# An antibody Fv against the sulfurtransferase subunit TusB

The target was sulfurtransferase complex subunit TusB from Methylococcales, possibly a single domain of it.

Target sequence: MGVLHLVSRSPGESLALAQCLERAGASDAVLLLEGGVYAAIKDSVLAPKLAGSMQCVTIHALAPDLRARGIAAEEVIAGVVLIEYEGFVELSILHNPIISWS

Starting Fv: VH: QVQLQESGPGLVKPSETLSLTCAVSGYSISSYKTWGWIRQPPGKGLEWIGSIYYSGVTFYNPSLKSRVTISVDTSKNQFSLKLSSVTAADTAVYYCAGGKRLNTLFDNWGQGTLVTVSS VL: QSVLTQPPSVSAAPGQKVTISCSGSSSNIGYNQVSWYQQLPGTAPKKLIYDNSNRPSGIPDRFSGSKSGTSATLGITGLQTGDEADYYCGTILNISNKVFGGGTKLEIK

A model of the two together, with the target as the first chain:
Amino acid sequence: MGVLHLVSRSPGESLALAQCLERAGASDAVLLLEGGVYAAIKDSVLAPKLAGSMQCVTIHALAPDLRARGIAAEEVIAGVVLIEYEGFVELSILHNPIISWS
Amino acid sequence: QVQLQESGPGLVKPSETLSLTCAVSGYSISSYKTWGWIRQPPGKGLEWIGSIYYSGVTFYNPSLKSRVTISVDTSKNQFSLKLSSVTAADTAVYYCAGGKRLNTLFDNWGQGTLVTVSS
Amino acid sequence: QSVLTQPPSVSAAPGQKVTISCSGSSSNIGYNQVSWYQQLPGTAPKKLIYDNSNRPSGIPDRFSGSKSGTSATLGITGLQTGDEADYYCGTILNISNKVFGGGTKLEIK
Repeated sequence: MGVLHLVSRSPGESLALAQCLERAGASDAVLLLEGGVYAAIKDSVLAPKLAGSMQCVTIHALAPDLRARGIAAEEVIAGVVLIEYEGFVELSILHNPIISWS
Repeated sequence: QVQLQESGPGLVKPSETLSLTCAVSGYSISSYKTWGWIRQPPGKGLEWIGSIYYSGVTFYNPSLKSRVTISVDTSKNQFSLKLSSVTAADTAVYYCAGGKRLNTLFDNWGQGTLVTVSS
Repeated sequence: QSVLTQPPSVSAAPGQKVTISCSGSSSNIGYNQVSWYQQLPGTAPKKLIYDNSNRPSGIPDRFSGSKSGTSATLGITGLQTGDEADYYCGTILNISNKVFGGGTKLEIK
């Protein structure tokens, strides 16, 4: 099974996403949640790195956390998959281990 | 290039179990993220039946969930479908398919095999 | 009724252009990437478009896709008689569920 990487901090708060993307392997998935969803916006400083990583890993963002921050789906980088809490549960079933980055 | 081929009985009696196998060639079955089954009743649209991941985790169409089992045999590079308690409504062309990524639809499809449910 | 709504049929003359619509919701097309499939008579579906607008290798550029909000569109220009087929949009709902539109029959007259 691949690893599920959880990233909860924005690029402005920590290097968590950058470090996660350097480590993520071909069978891994990344979920941006809480403040981490700010990395998914088209203007994000990490947008080029996210786009490059999508060849190997699937990148997700938790839709409830985007809505809570007023981020519309069309503001999100193309190729980032938006999921509800049910999708988060499904990702957690498909991956082992689950690793948090902060 | 990956190639998929369905096999199994073309005629199944009502109340019995429909059983199909998909042989995968050209790639290892473990190199794809997901494998699945789709059916198409004659003259009608596509209906997703269910999918299995390399790890053995399965997801099924809620309308069929109680009757469906999908499994993988990595040593034979094959995956299979079992649909129990069939009726005439289960008559369809059955396709197997593979997906290279999570969260996308299938990239490669088999040729399809017609299964008729009839006395 | 399908979760994704497509017109039952469209028609056009050879050389013309058509568009085929696919209407869904935020939880499917809104959140997820759309694929399009061509099914020629008696054959298996073949992927024409993935990730809303990308063509697999071997698909000519007269096939195009786009997505806006909760709707997706397949465009076909320079219609040829060999384009007569059924066309399906599809996407996912969450990780697990795959959903297809009801299909659109393209007639070339």

Every structure and binding outcome here came from prediction rather than experiment. Numbering runs sequentially along each chain.

The starting design leaned on a target helix. From CDR-H2, heavy-chain Y53, V57 and F59 covered target E90, I93 and L94 between them. From CDR-L3, light-chain I95 lay against target I83, G87, E90 and L91, while light-chain S96 hydrogen-bonded to E90. Light-chain Y31, in CDR-L1, paired its backbone with target strand residue L82 and hydrogen-bonded to R67 and E84. Each variant was compared with the baseline, the best design so far.

1. Heavy-chain S55V with light-chain I95S and S96R was predicted to weaken binding. No reliable pose emerged. Serine probably could not replace isoleucine's nonpolar contact with target I83 and L91, although the other changes may have contributed.

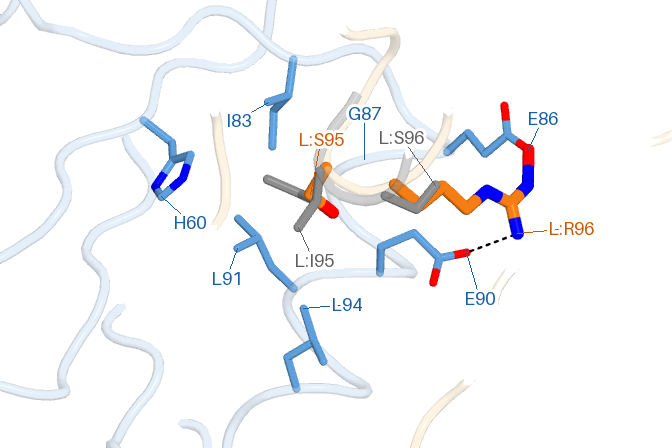
Light-chain I95S and S96R near target I83, E90 and L91, with old side chains gray, new ones orange and target residues blue. Here and below, any dashes link polar atoms that lie close in one sampled model; some don't hold up in repeat predictions, and the text doesn't count them.

2. Heavy-chain L102R with light-chain I95L was predicted to be tolerated, and the baseline stayed. The arginine, in CDR-H3, hydrogen-bonded to target T58 and rested on H95, both of which leucine had only grazed. Light-chain L95 kept target E90 and L91 but lost I83 and G87, so gains and losses may have cancelled.

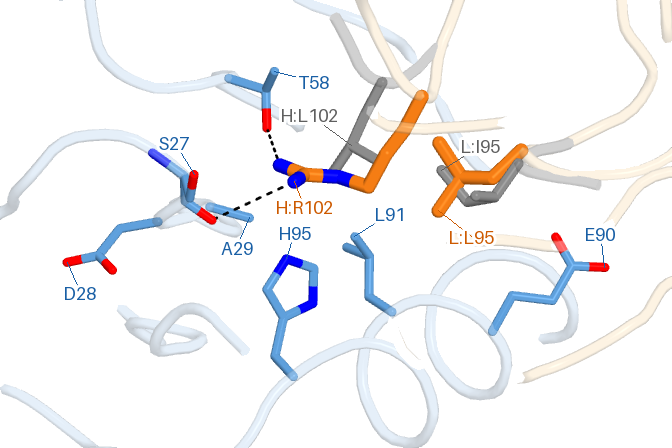
Light-chain I95L and heavy-chain L102R near target T58, E90, L91 and H95.

3. Heavy-chain F59K and light-chain N94R were predicted to destabilize the complex. The variant could not be placed confidently. Positive charges might seem suited to target E90, but lysine removed the ring covering E90 and L94, perhaps the greater loss.

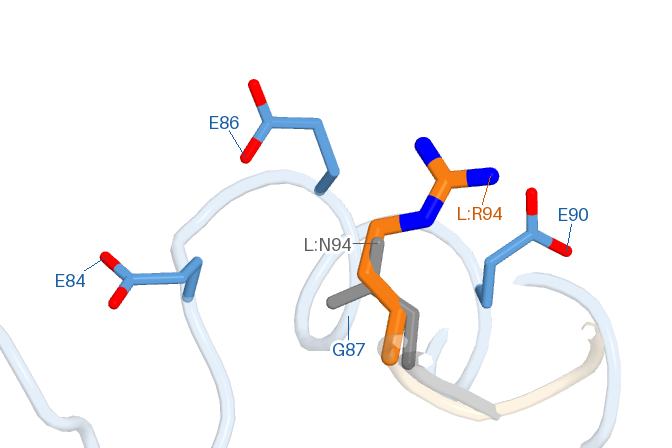
Light-chain N94R near target E86, G87 and E90.

4. Heavy-chain R101K with light-chain G30E was predicted to strengthen binding greatly and became the baseline. Neither heavy-chain side chain touched the target steadily. The glutamate gave CDR-L1 a new contact with target A73, but also sat near the like-charged E74, so the contacts did not fully explain the gain.

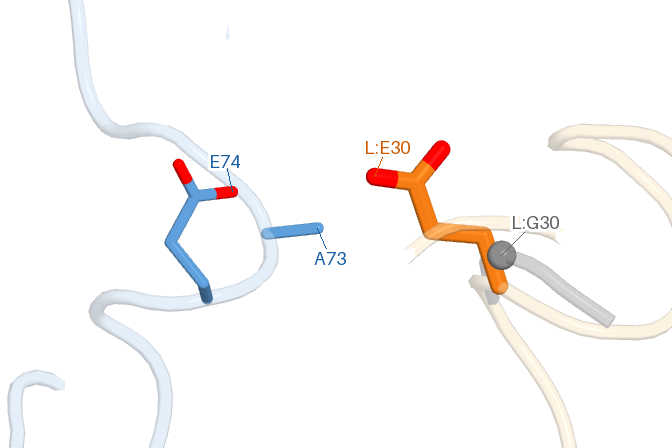
Light-chain G30E beside target A73 and E74.

5. Heavy-chain N103R and light-chain Y31F were predicted to be severely damaging. No dependable pose remained. Phenylalanine lacks the hydroxyl that could bond to target R67, and arginine may have been too long where asparagine had fitted against target T58, H60 and V81.

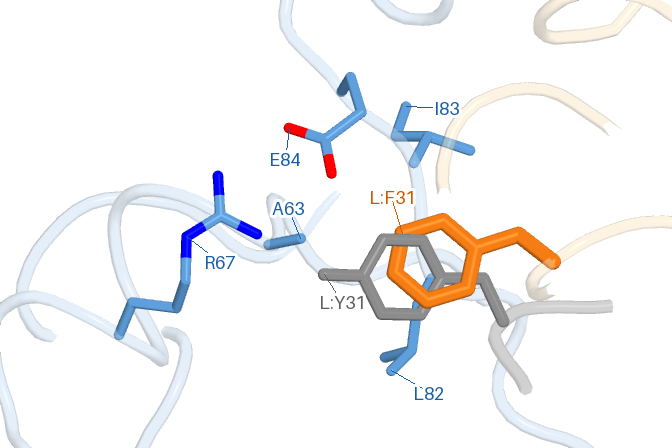
Light-chain Y31F near target A63, R67, L82 and E84.

6. Heavy-chain Y54L with light-chain N32R and N94L was predicted to weaken binding sharply. Its placement was uncertain. The original residues had lain near target M1, V81 and G87, respectively. A bulky arginine might have crowded the target strand, but no change was isolated.

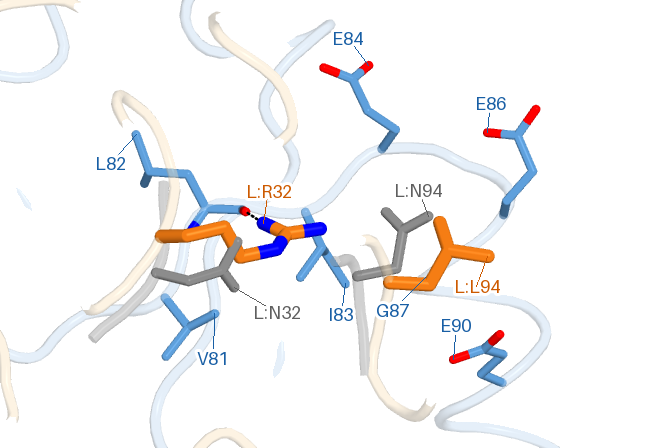
Light-chain N94L and N32R near target V81, L82, E86 and G87.

7. Heavy-chain K33P, Y54N and S55N were predicted to stabilize the complex greatly, and all were carried forward. Proline gave up a hydrogen bond to target S27. The asparagines exchanged packing against target M1 for hydrogen bonds to the backbones of M1 and L94, respectively, a role that suits short amides. Heavy-chain L102 also settled against target M1, and light-chain Q33 bonded to the backbone of target G79.

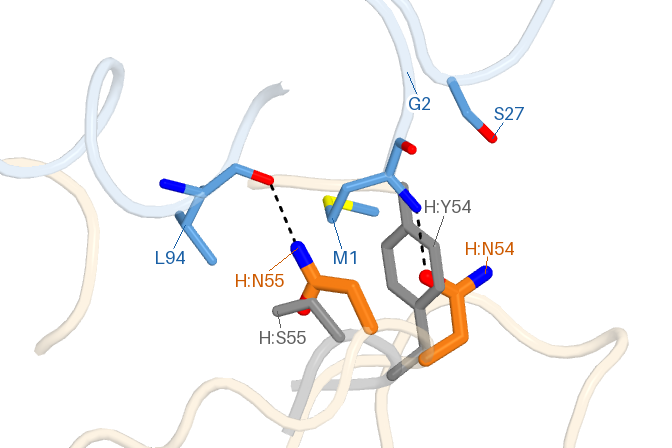
Heavy-chain Y54N and S55N near target M1 and L94.

8. Light-chain Q33E and I95L were predicted to be damaging. Glutamate, a poor hydrogen-bond donor, lost the bond to target G79. Leucine again missed target I83 and G87, and heavy-chain F59 left E90. With no new bond to offset it, as there had been in variant 2, the thinner packing may have mattered.

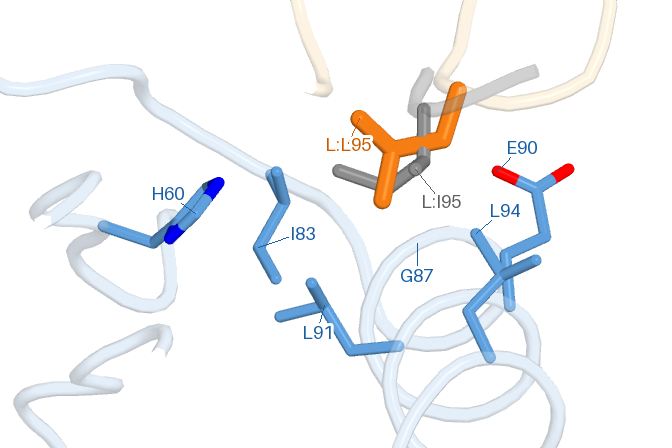
Light-chain I95L near target I83, G87, E90 and L91.

9. Light-chain Y31L and Q33L were predicted to destabilize the complex markedly. L31 preserved the backbone pairing with target L82 but lost A63 and the hydrogen bonds to R67 and E84. Light-chain L33 traded its bond to target G79 for packing on V81. Backbone pairing apparently could not make up for the missing polar contacts.

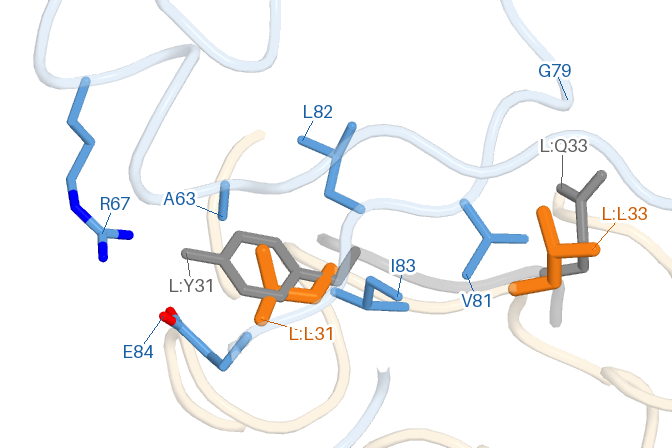
Light-chain Y31L and Q33L near target R67, G79, V81, L82 and E84.

10. For light-chain I95V with S96Y, the prediction was much weaker binding. The pose became unreliable. Valine shortened the side chain filling the space by target I83 and L91, while tyrosine put a large ring where a small serine had bonded to E90. Either could have hurt.

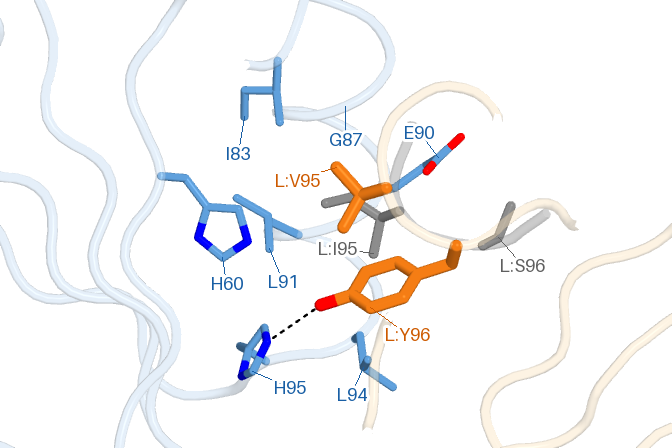
Light-chain I95V and S96Y near target I83, E90 and L91.

11. Heavy-chain N55S with light-chain I29M was predicted to be highly damaging. Serine returned to target M1 and lost the bond to L94. Light-chain position 29 had no steady target contact either way, yet neighboring E30 left target A73 and Y31 lost its bond to R67, suggesting that CDR-L1 had shifted.

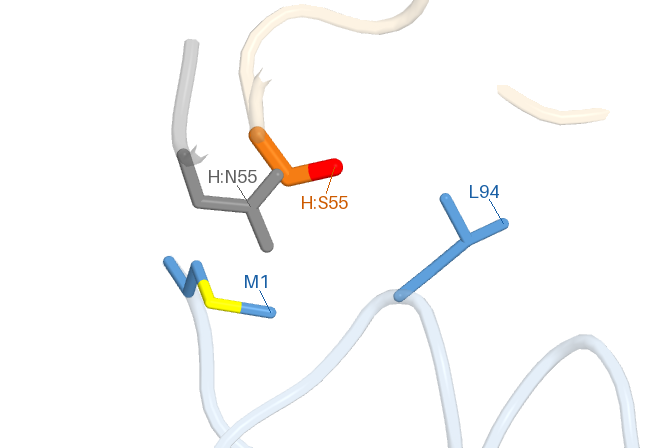
Heavy-chain N55S near target M1 and L94.

12. Light-chain I92F and N94S were predicted to be advantageous and entered the baseline. Position 92 made no steady target contact, and position 94 only brushed the target before and after. Heavy-chain N55 gained a bond to the backbone of target I93, while light-chain Q33 lost its bond to G79. Any benefit was probably indirect, perhaps through the shape of CDR-L3.

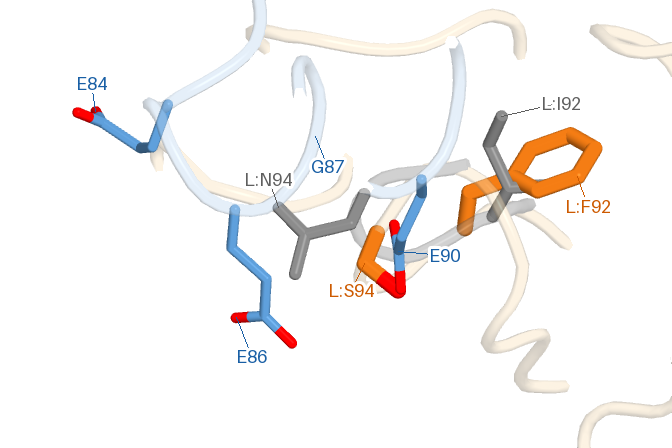
Light-chain N94S and I92F, with target E84, E86, G87 and E90.

13. Heavy-chain K101R with light-chain Q33G left predicted binding about the same, and neither was kept. The lysine by now bonded to the backbone of target M54, and arginine extended this to Q55 and V57. Glycine surrendered the contact with target G79, possibly offsetting that gain.

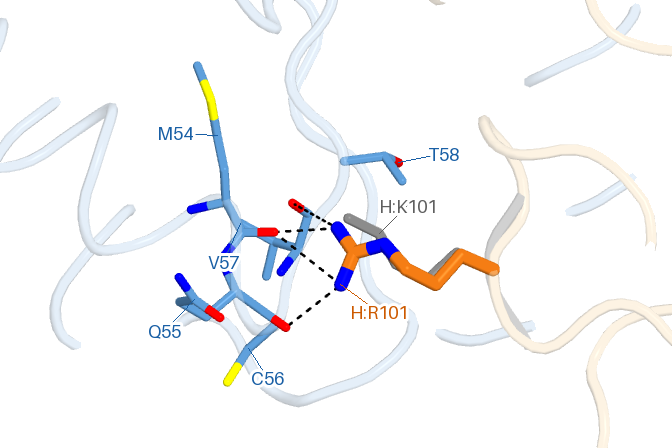
Heavy-chain K101R near target M54, Q55 and V57.

14. Heavy-chain P33F and K101F were predicted to weaken binding. Proline had rested on target M1 and lysine had bonded to M54, whereas the rings merely skimmed H95 and Q55. Heavy-chain N54 and N55 also lost their bonds to target M1 and L94, so the added bulk may have disturbed CDR-H2.

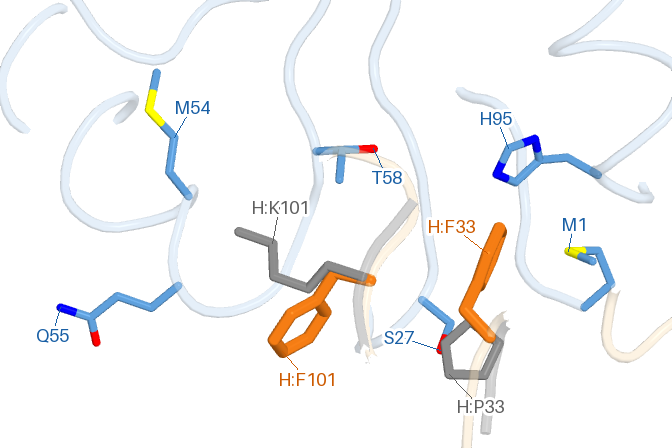
Heavy-chain P33F and K101F near target M1, M54, Q55 and H95.

15. Heavy-chain N55D with F59L was predicted to destabilize the complex severely. No convincing pose was found. Aspartate cannot donate hydrogen bonds to backbone carbonyls, as asparagine probably did at target I93 and L94, and leucine removed the flat ring over E90 and L94.

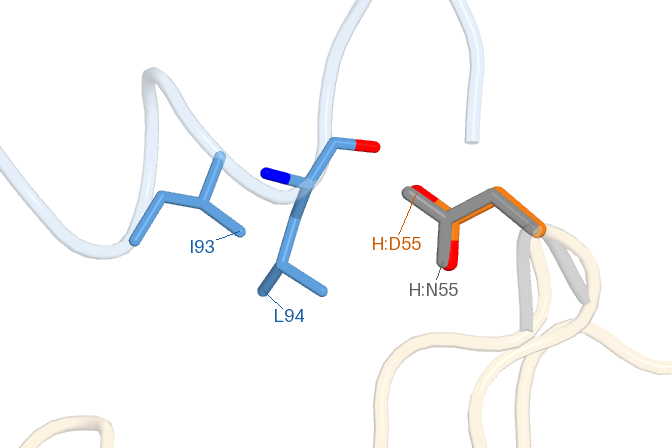
Heavy-chain N55D, laid onto the earlier design's pose, near target I93 and L94.

16. Light-chain E30R, Y31R and Q33Y were predicted to be very damaging. The Fv had no well-defined placement. R30 might have complemented target E74, but R31 put a positive charge where tyrosine had bonded to target R67, plausibly outweighing any benefit.

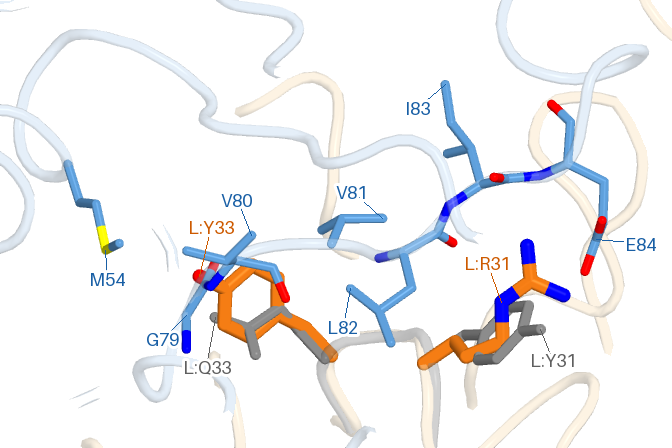
Light-chain Y31R and Q33Y, laid onto the earlier design's pose, near target G79, V81, L82 and E84.

17. With heavy-chain F59Y and L102S, binding was predicted to weaken greatly. The pose was again doubtful. Serine removed the side chain lying against target M1, and tyrosine added a hydroxyl that may have fitted poorly by E90 and L94. Their effects could not be separated.

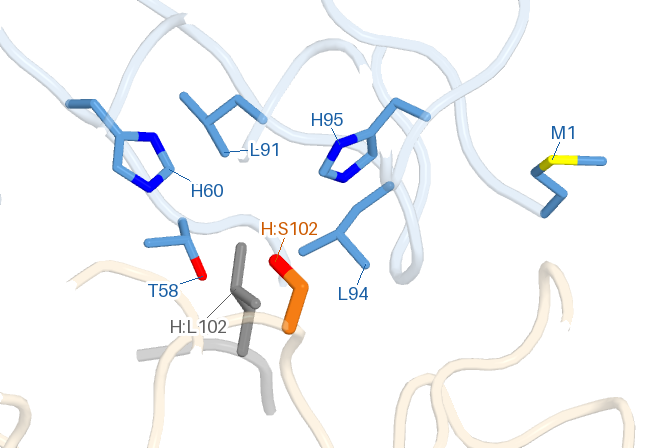
Heavy-chain L102S near target M1, T58, L94 and H95.

18. Heavy-chain N54L and N55A were predicted to destabilize the complex. Both stayed near target M1, but the hydrogen bonds to the backbones of M1, I93 and L94 vanished, as did the contact of heavy-chain L102 with M1. Nonpolar side chains seemed poor substitutes for these amides.

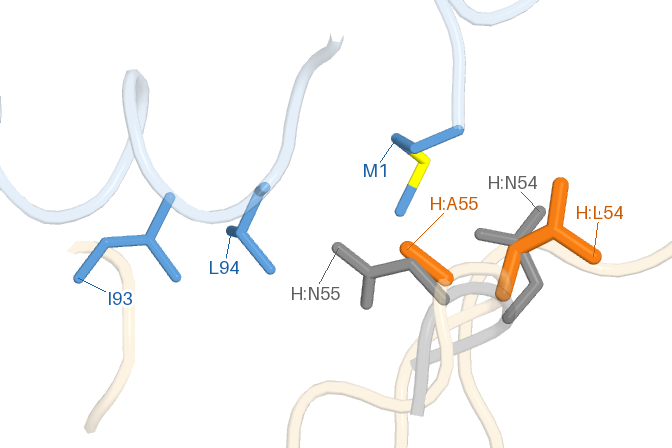
Heavy-chain N55A and N54L near target M1, I93 and L94.

The best design was variant 12, predicted to bind far more strongly than the start and modelled with a confident interface. It carried heavy-chain K33P, Y54N, S55N and R101K, and light-chain G30E, I92F and N94S.

Final Fv: VH: QVQLQESGPGLVKPSETLSLTCAVSGYSISSYPTWGWIRQPPGKGLEWIGSIYNNGVTFYNPSLKSRVTISVDTSKNQFSLKLSSVTAADTAVYYCAGGKKLNTLFDNWGQGTLVTVSS VL: QSVLTQPPSVSAAPGQKVTISCSGSSSNIEYNQVSWYQQLPGTAPKKLIYDNSNRPSGIPDRFSGSKSGTSATLGITGLQTGDEADYYCGTFLSISNKVFGGGTKLEIK

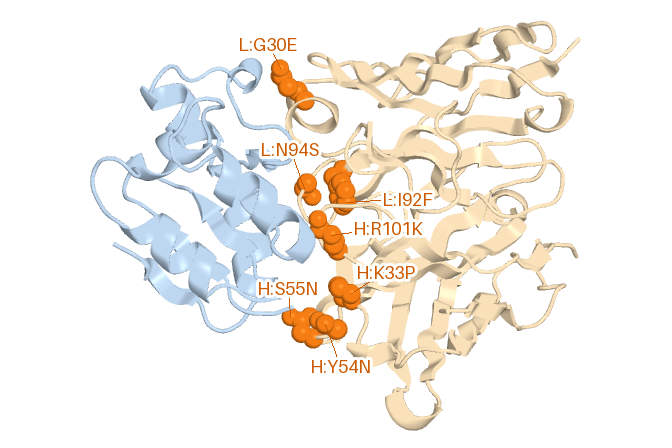
The final complex, with the target pale blue, the binder pale orange and side chains that differ from the start as orange spheres.

Because changes always came in groups, preferences at single positions remain inferences. The predictions favored nonpolar cover for the target helix from G87 to L94, supplied by heavy-chain Y53, V57 and F59 and light-chain I95, with a small hydrogen-bonding serine at light-chain 96 for target E90. They favored tyrosine at light-chain 31, which combined backbone pairing to target L82 with bonds to R67 and E84. Exposed target backbone suited neutral amides at heavy-chain 54 and 55, facing M1, I93 and L94, and lysine or arginine at heavy-chain 101, facing M54.

The predictions disfavored variants that replaced light-chain Y31 or heavy-chain F59, even conservatively, shrank light-chain I95, enlarged light-chain S96, or removed the CDR-H2 amides once they were in place.